# Interface mutations in a minibinder against a bacilliredoxin

The target is a bacterial bacilliredoxin of the BrxA/BrxB family.

Target sequence: MYPEIWVTPMREELTRIGFLQLHTPADVDAALATEGTTLLVVNTFCPHAVLARPAVAQALQSAPRPDHLVTVFAGQDLAPTARARAFLAPYQPSSPAFALFSGGKLIFMMERDQILGRPVEAIAADLAAAFGHFCVASGV

Starting binder sequence: IPLYSITLGRAAFSWMAVPTKLSAKEQRKAAKKYAKTMKKYIKDYAEDNGLDFDDVVEDGWENDKNF

Modelled complex:
Amino acid sequence: MYPEIWVTPMREELTRIGFLQLHTPADVDAALATEGTTLLVVNTFCPHAVLARPAVAQALQSAPRPDHLVTVFAGQDLAPTARARAFLAPYQPSSPAFALFSGGKLIFMMERDQILGRPVEAIAADLAAAFGHFCVASGV
Amino acid sequence: IPLYSITLGRAAFSWMAVPTKLSAKEQRKAAKKYAKTMKKYIKDYAEDNGLDFDDVVEDGWENDKNF
Repeated sequence: MYPEIWVTPMREELTRIGFLQLHTPADVDAALATEGTTLLVVNTFCPHAVLARPAVAQALQSAPRPDHLVTVFAGQDLAPTARARAFLAPYQPSSPAFALFSGGKLIFMMERDQILGRPVEAIAADLAAAFGHFCVASGV
Repeated sequence: IPLYSITLGRAAFSWMAVPTKLSAKEQRKAAKKYAKTMKKYIKDYAEDNGLDFDDVVEDGWENDKNF
């Protein structure tokens, strides 16, 4: 577990663009069961993942986009993260990770190896392509 | 782009702008430099506070050398 003051800026990178930080396993259950499309970001303090949050921000600047935006913080918020990862079976634990749900079912996964070492534009383009494929009439 | 820097007694953290104006090569270089600097600050913090570095690093990212 990290000092909270270290992770606060990384939480805010996502909450400032409309992500709901999930704090409990019950929050995760409610969020991922919601109708429509839901993007779950498994956030991380890992220094190698610094471009992941900017890439999500860039992908969300265009339509279509997911109806709901939620996040768990791996390595910090242990209980909600473990619960979220149960919804990501059979994928192995990965942070960062970008997961798209439709009506409570996992329909798209982008894992750490698909994120790290890549520029913001490349990561964002892959996310935006997934949004274009799975998110219809995202509400703007 | 200034990415992150950490304030941990002897170190400073700051927010960075999204690096959308850098080339792909420049972003990779900046991210690698940021990661090396931040790992040093976290290691110094653990040492200064009598913490095991592995207890501060949870996802095994200290061993990720493919970045």

All structures and effects on binding described here are computed predictions, not laboratory measurements.

## 1. A31L

A31L is predicted to be tolerated, with no gain over the starting design, and is not retained. In binder helix 2, Ala31 rests against target Leu51, whereas leucine meets target His48 instead. The larger side chain appears only to exchange one contact for another.

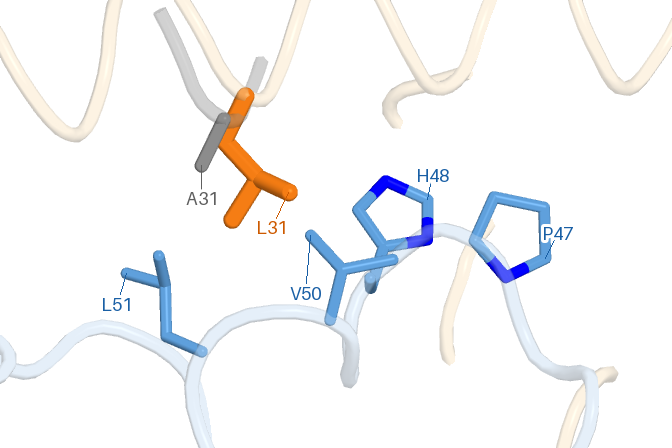
A31L near target His48 and Leu51, with the old side chain in gray, the new one in orange and target residues in blue. These views use one predicted model apiece and draw its polar contacts as dashes; the text counts only contacts that most of the models share.

## 2. A12Y and A31V

Together, A12Y and A31V are predicted to boost binding, making this mutant the best design so far. Ala12 in binder helix 1 has no stable target contact, but tyrosine reaches target Pro9 and Met10 and hydrogen-bonds to target Glu13. Its ring and hydroxyl plausibly suit this nonpolar patch with an acidic edge. Binder Val31 keeps target Leu51 and adds His48 and Val50, so either mutation could contribute.

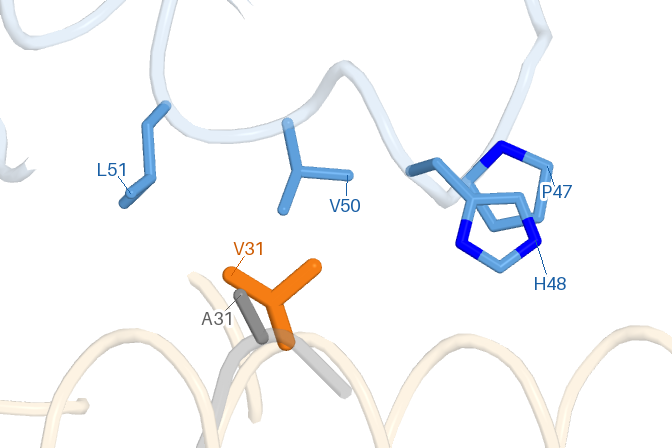
A31V beside target Pro47, His48, Val50 and Leu51.

## 3. L22R, Y45L, W61I and N66W

The combination of L22R, Y45L, W61I and N66W is expected to hurt and is dropped. Trp61 in binder helix 3 covers target Phe45, Cys46 and Pro47, a loop that isoleucine no longer holds. The binder adopts a different pose, with its new Trp66 on that loop, apparently without making up the loss. Binder Leu45 still meets target Trp6, and binder Arg22 finds no lasting partner.

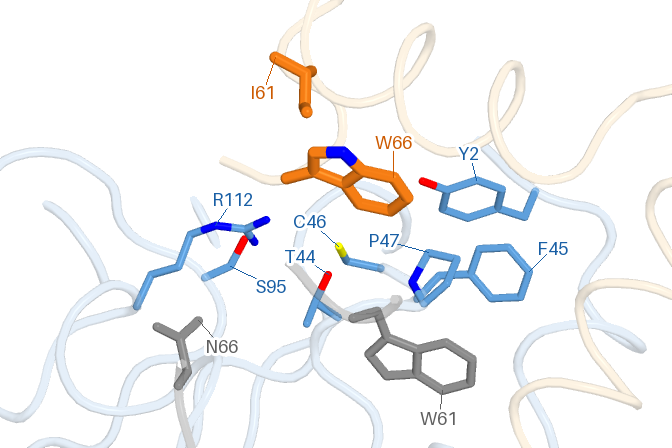
N66W and W61I near target Phe45, Cys46 and Pro47, with the old binder superimposed on the new pose.

## 4. L8F and Q27N

L8F with Q27N is predicted to diminish binding sharply, and neither is kept. Binder Gln27 hydrogen-bonds to target Glu121 and the Val120 backbone, whereas the shorter asparagine retains only packing against target Pro119. Binder position 8 also loses target Trp6, and the pose shifts. A new salt bridge from binder Lys21 to target Glu121 seems too little to offset losses on both helices.

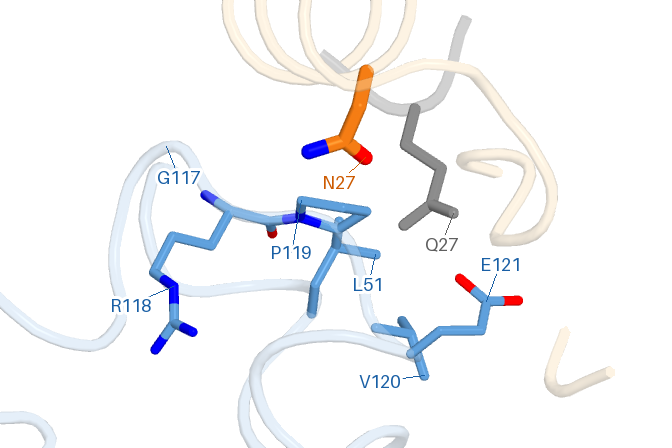
Q27N beside target Pro119, Val120 and Glu121.

## 5. E58D

E58D is predicted to leave binding about the same and is not adopted. Glu58, in a binder loop, hydrogen-bonds to target Tyr2, Thr44 and Ser95 and touches Ala74. Aspartate keeps the charge but none of these contacts, suggesting that they contribute little.

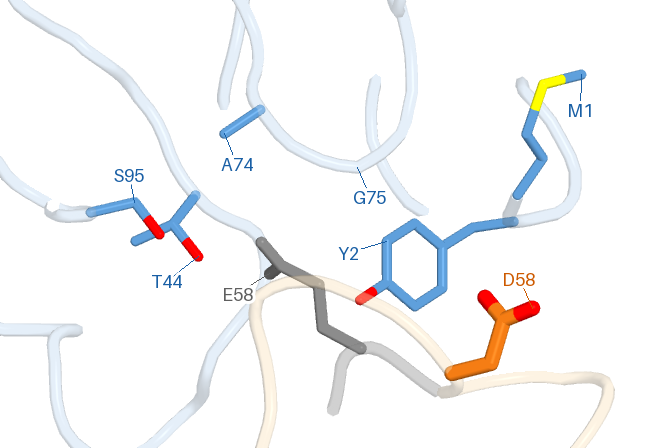
E58D with target Tyr2, Thr44, Ala74 and Ser95.

## 6. W15L and Y41S

The predicted effect of W15L with Y41S is positive, and both are carried forward. Binder Trp15 lies against target Val50 and Leu51, while leucine keeps only Val50. Binder Ser41 touches target Trp6, which the tyrosine did not reliably do, and binder Ile1 gains target Ile5. Smaller side chains may let the helices settle more comfortably, although the two effects cannot be separated.

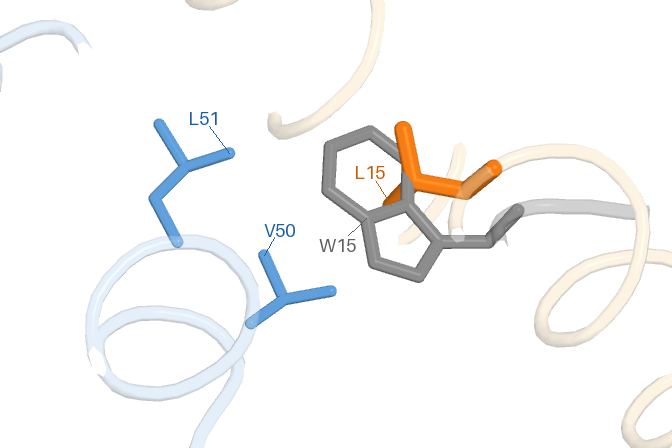
W15L next to target Val50 and Leu51.

## 7. S5T, L8F, G60D and D64E

The mutant carrying S5T, L8F, G60D and D64E is predicted to be tolerated, leaving the best design so far unchanged. Binder Thr5 preserves serine's hydrogen bond to target Trp6, and binder Phe8 adds target Met10 to Trp6 and Phe45. Binder Asp60 gains contacts including a salt bridge to target Arg85, while position 64 stays unengaged. Losses elsewhere, such as the hydrogen bond from binder Tyr12 to target Arg53, may cancel these gains.

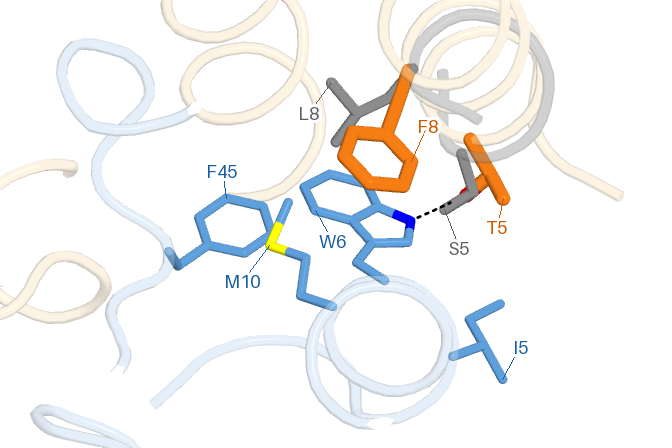
L8F and S5T near target Ile5, Trp6, Met10 and Phe45.

## 8. P19L

P19L is predicted to be advantageous and joins the best design so far. Pro19 in binder helix 1 only grazes target Val120, whereas leucine sits against target Leu51, Pro54 and Val120. As the sole mutation, it accounts for the gain, probably by filling this hydrophobic patch. Removing proline may also steady the helix, and further along it binder Phe13 gains target Pro9.

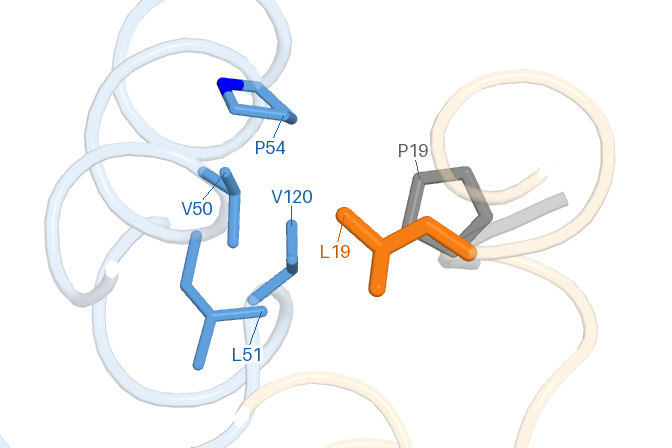
P19L among target Leu51, Pro54 and Val120.

## 9. Y4P, S41G, I42R and D55P

Y4P, S41G, I42R and D55P are together predicted to be damaging and are discarded. Binder Pro4 loses tyrosine's contact with target Trp6, which binder Gly41 now scarcely reaches, while binder Arg42 keeps target Trp6 and Phe45. The pose shifts, and binder positions 55, 56 and 58 lose their hydrogen bonds to target Met1. Proline lacks an amide hydrogen and glycine tends to loosen helices, so a disturbed backbone is a plausible cause.

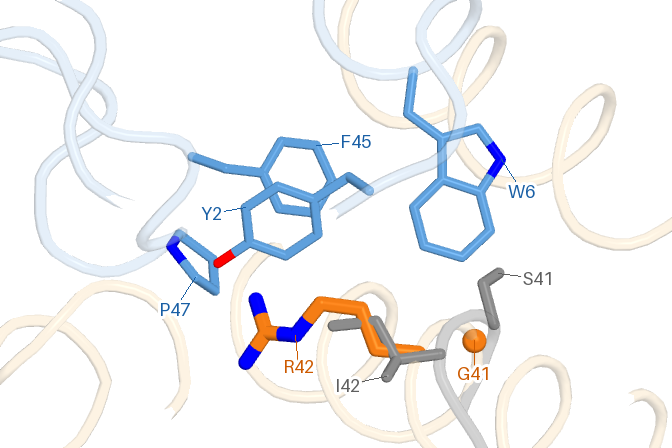
I42R and S41G near target Trp6 and Phe45.

## 10. S5L, E26Q, E58D and W61F

For S5L, E26Q, E58D and W61F, the predicted effect is neutral, and none is retained. Binder Phe61 loses tryptophan's hydrogen bond to target Tyr2 but still covers target Phe45, Cys46 and Pro47, suggesting that a smaller aromatic ring suffices. Binder Leu5 adds target Pro3 and Ile5, binder Asp58 releases target Met1, and binder position 26 stays off the interface.

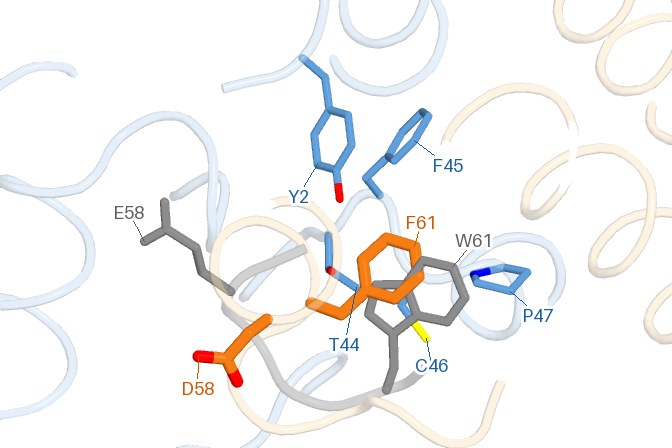
W61F and E58D near target Tyr2, Phe45, Cys46 and Pro47, with the old binder overlaid on the new pose.

## 11. M16I and Y45A

M16I with Y45A is expected to hurt severely and is rejected. Tyr45 in binder helix 2 spans target Pro3 and Trp6, but alanine reaches only Trp6. Binder position 16 makes only glancing contacts before and after, and binder Tyr12 loses target Pro9. Removing the aromatic ring is a likely cost, though a β-branched isoleucine could also unsettle helix 1.

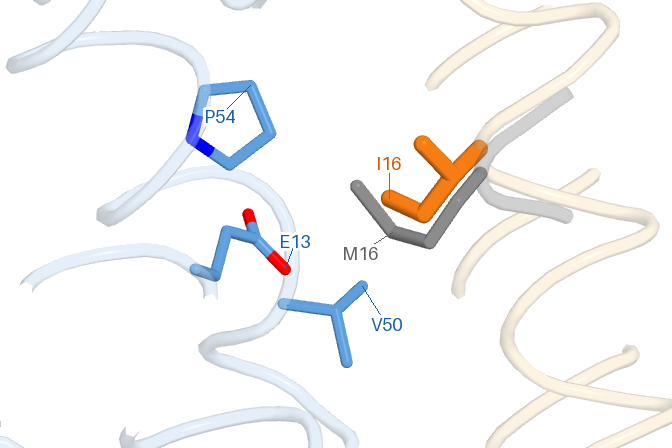
M16I near target Glu13, Val50 and Pro54.

## 12. E58S and F67L

E58S and F67L are predicted to be tolerated but are not carried forward. Binder position 58 trades a hydrogen bond to the backbone of target Met1 for one to Gly75. Binder Leu67 keeps phenylalanine's contact with target Pro47 and adds His48. Both loop positions appear to accept smaller side chains.

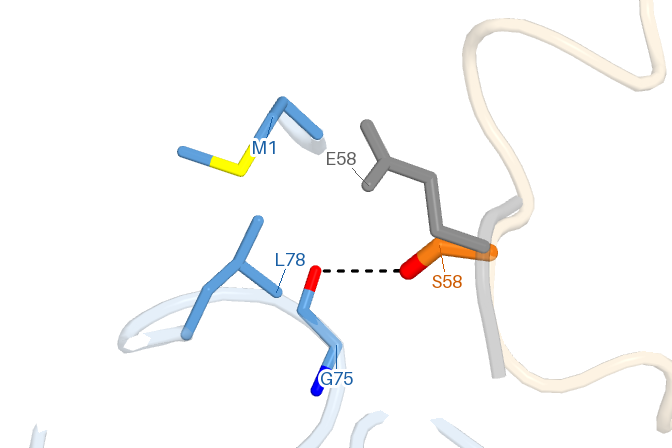
E58S with target Met1, Gly75 and Leu78.

## 13. G9L, Q27Y, V56L and G60D

G9L, Q27Y, V56L and G60D are jointly predicted to boost binding, and all enter the best design so far. Two binder glycines without stable contacts acquire partners: Leu9 meets target Ile5 and Pro9, and Asp60 forms a salt bridge and a backbone hydrogen bond with target Arg112.

Binder Tyr27 gives up glutamine's contacts with target Pro119, Val120 and Glu121 to lie on target Val50 and Leu51, while binder Leu56 stays against target Tyr2. Added nonpolar packing and charge pairing may outweigh the lost hydrogen bonds, but no single mutation can be credited.

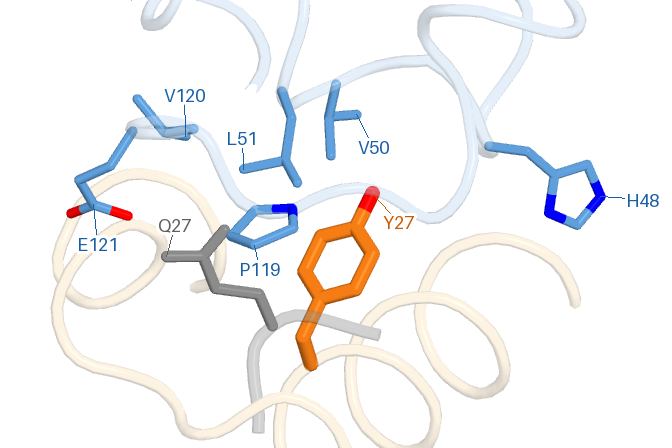
Q27Y with target Val50, Leu51, Pro119, Val120 and Glu121.

## 14. S5I and L8K

The predicted effect of S5I with L8K is negative, so the pair is set aside. Binder Ile5 keeps target Trp6 and adds Pro3 and Ile5, while binder Lys8 keeps target Trp6 and adds Phe45. Despite these additions, placing a charge where leucine lay against an aromatic surface may be costly. Binder Leu9 and Tyr34 also lose target Pro9 and Val50, respectively.

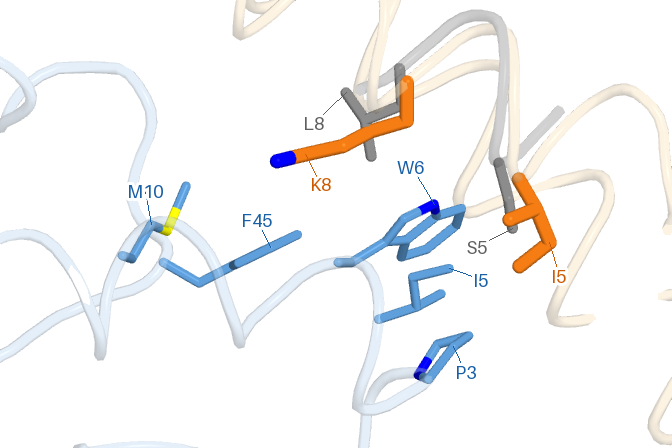
S5I and L8K near target Pro3, Ile5, Trp6 and Phe45.

## 15. S5F, V31Q, Y45L and D60W

The set S5F, V31Q, Y45L and D60W is predicted to be highly damaging and is not kept. The mutant cannot be placed reliably on the target, so no new contacts explain the result. Possible costs include removing the charge that pairs binder Asp60 with target Arg112, and the binder Tyr45 ring that covers target Pro3 and Trp6.

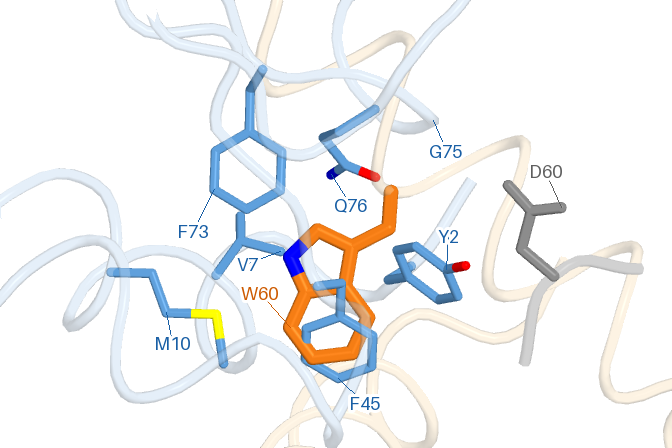
D60W near target Tyr2, Phe45 and Gly75, with the mutant superimposed on the earlier design's pose.

## 16. Y4A, L8Y, Y12N and M16W

Y4A, L8Y, Y12N and M16W are predicted to diminish binding greatly and are dropped. Beforehand, binder Tyr4 and Leu8 contact target Trp6, binder Tyr12 engages target Pro9, Met10, Glu13 and Arg53, and binder Met16 meets target Pro54. None of the replacements holds a stable contact, and the pose shifts. This face of helix 1 appears to depend on side chains of matching size.

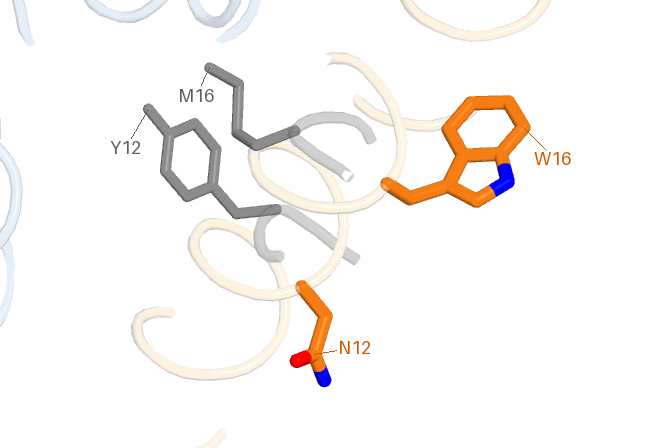
Y12N and M16W, with the old binder overlaid on the new pose and no target residue near enough to show.

## 17. E58D and D64E

E58D with D64E is expected neither to help nor to hurt, and the best design so far stands. Binder position 58 loses only a faint contact with target Gly75. The longer binder Glu64 keeps target His48 and adds a salt bridge to target Arg112, perhaps of little value because binder Asp60 already pairs with that arginine.

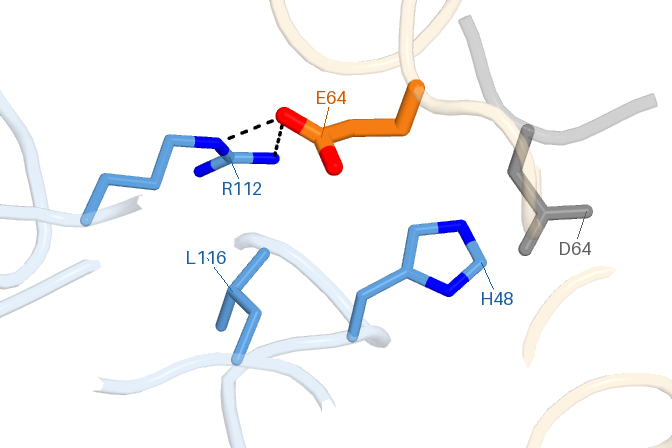
D64E beside target His48, Arg112 and Leu116.

## 18. S5W and F13T

S5W with F13T is predicted to diminish binding and is not adopted. Binder Trp5 extends beyond target Trp6 to Pro3 and Ile5, but binder Thr13 loses phenylalanine's packing on target Pro9, and binder Ile42 loses target Trp6. Either the missing ring at position 13 or crowding at position 5 could be responsible.

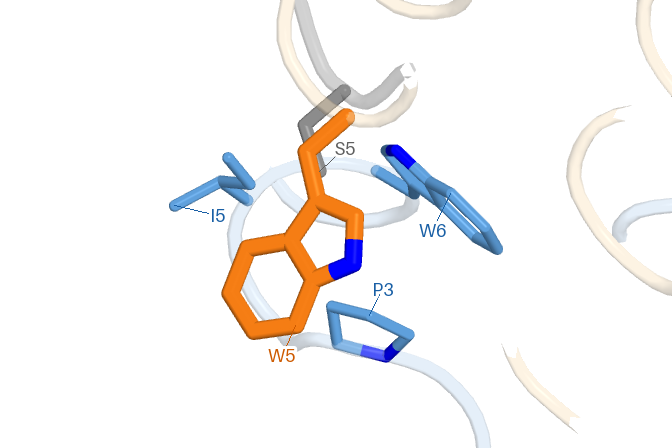
S5W against target Pro3, Ile5 and Trp6.

## Final design and target preferences

The best design overall is mutant 13, which carries G9L, A12Y, W15L, P19L, Q27Y, A31V, Y41S, V56L and G60D. It is predicted to bind far better than the starting design, and its interface is modelled with confidence.

Final binder sequence: IPLYSITLLRAYFSLMAVLTKLSAKEYRKAVKKYAKTMKKSIKDYAEDNGLDFDDLVEDDWENDKNF

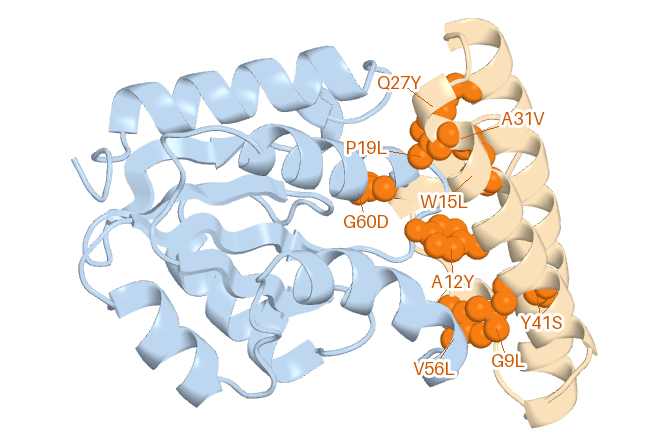
The final complex, with the target in pale blue, the binder in pale orange and side chains that differ from the start as orange spheres.

The predictions favor broad hydrophobic coverage of three target regions. Along the target's N-terminal stretch, binder Tyr4, Ser5, Leu8, Ser41, Ile42 and Tyr45 surround Trp6, while binder Leu9, Tyr12 and Phe13 cover Pro9. The target helix bearing Val50, Leu51 and Pro54 takes aliphatic side chains at binder positions 15, 16 and 19 and tyrosines at 27 and 34, with Leu19 the only gain isolated by a single mutation. The target loop from Phe45 to Pro47 takes binder Met38 and an aromatic ring at binder position 61.

The favored design supplements this packing with hydrogen bonds from binder Tyr12 to target Glu13 and Arg53, and an acidic side chain at binder position 60 facing target Arg112. The substitutions tried at binder loop positions 58, 64 and 67 make little predicted difference.

The predictions disfavor mutants that remove the rings at binder positions 4, 12, 13, 45 or 61, shorten position 27 to asparagine, or place a charge at 8, a large aromatic at 5 or proline at 4 or 55. Each of these cautions rests on combined mutations, so the individual costs remain uncertain.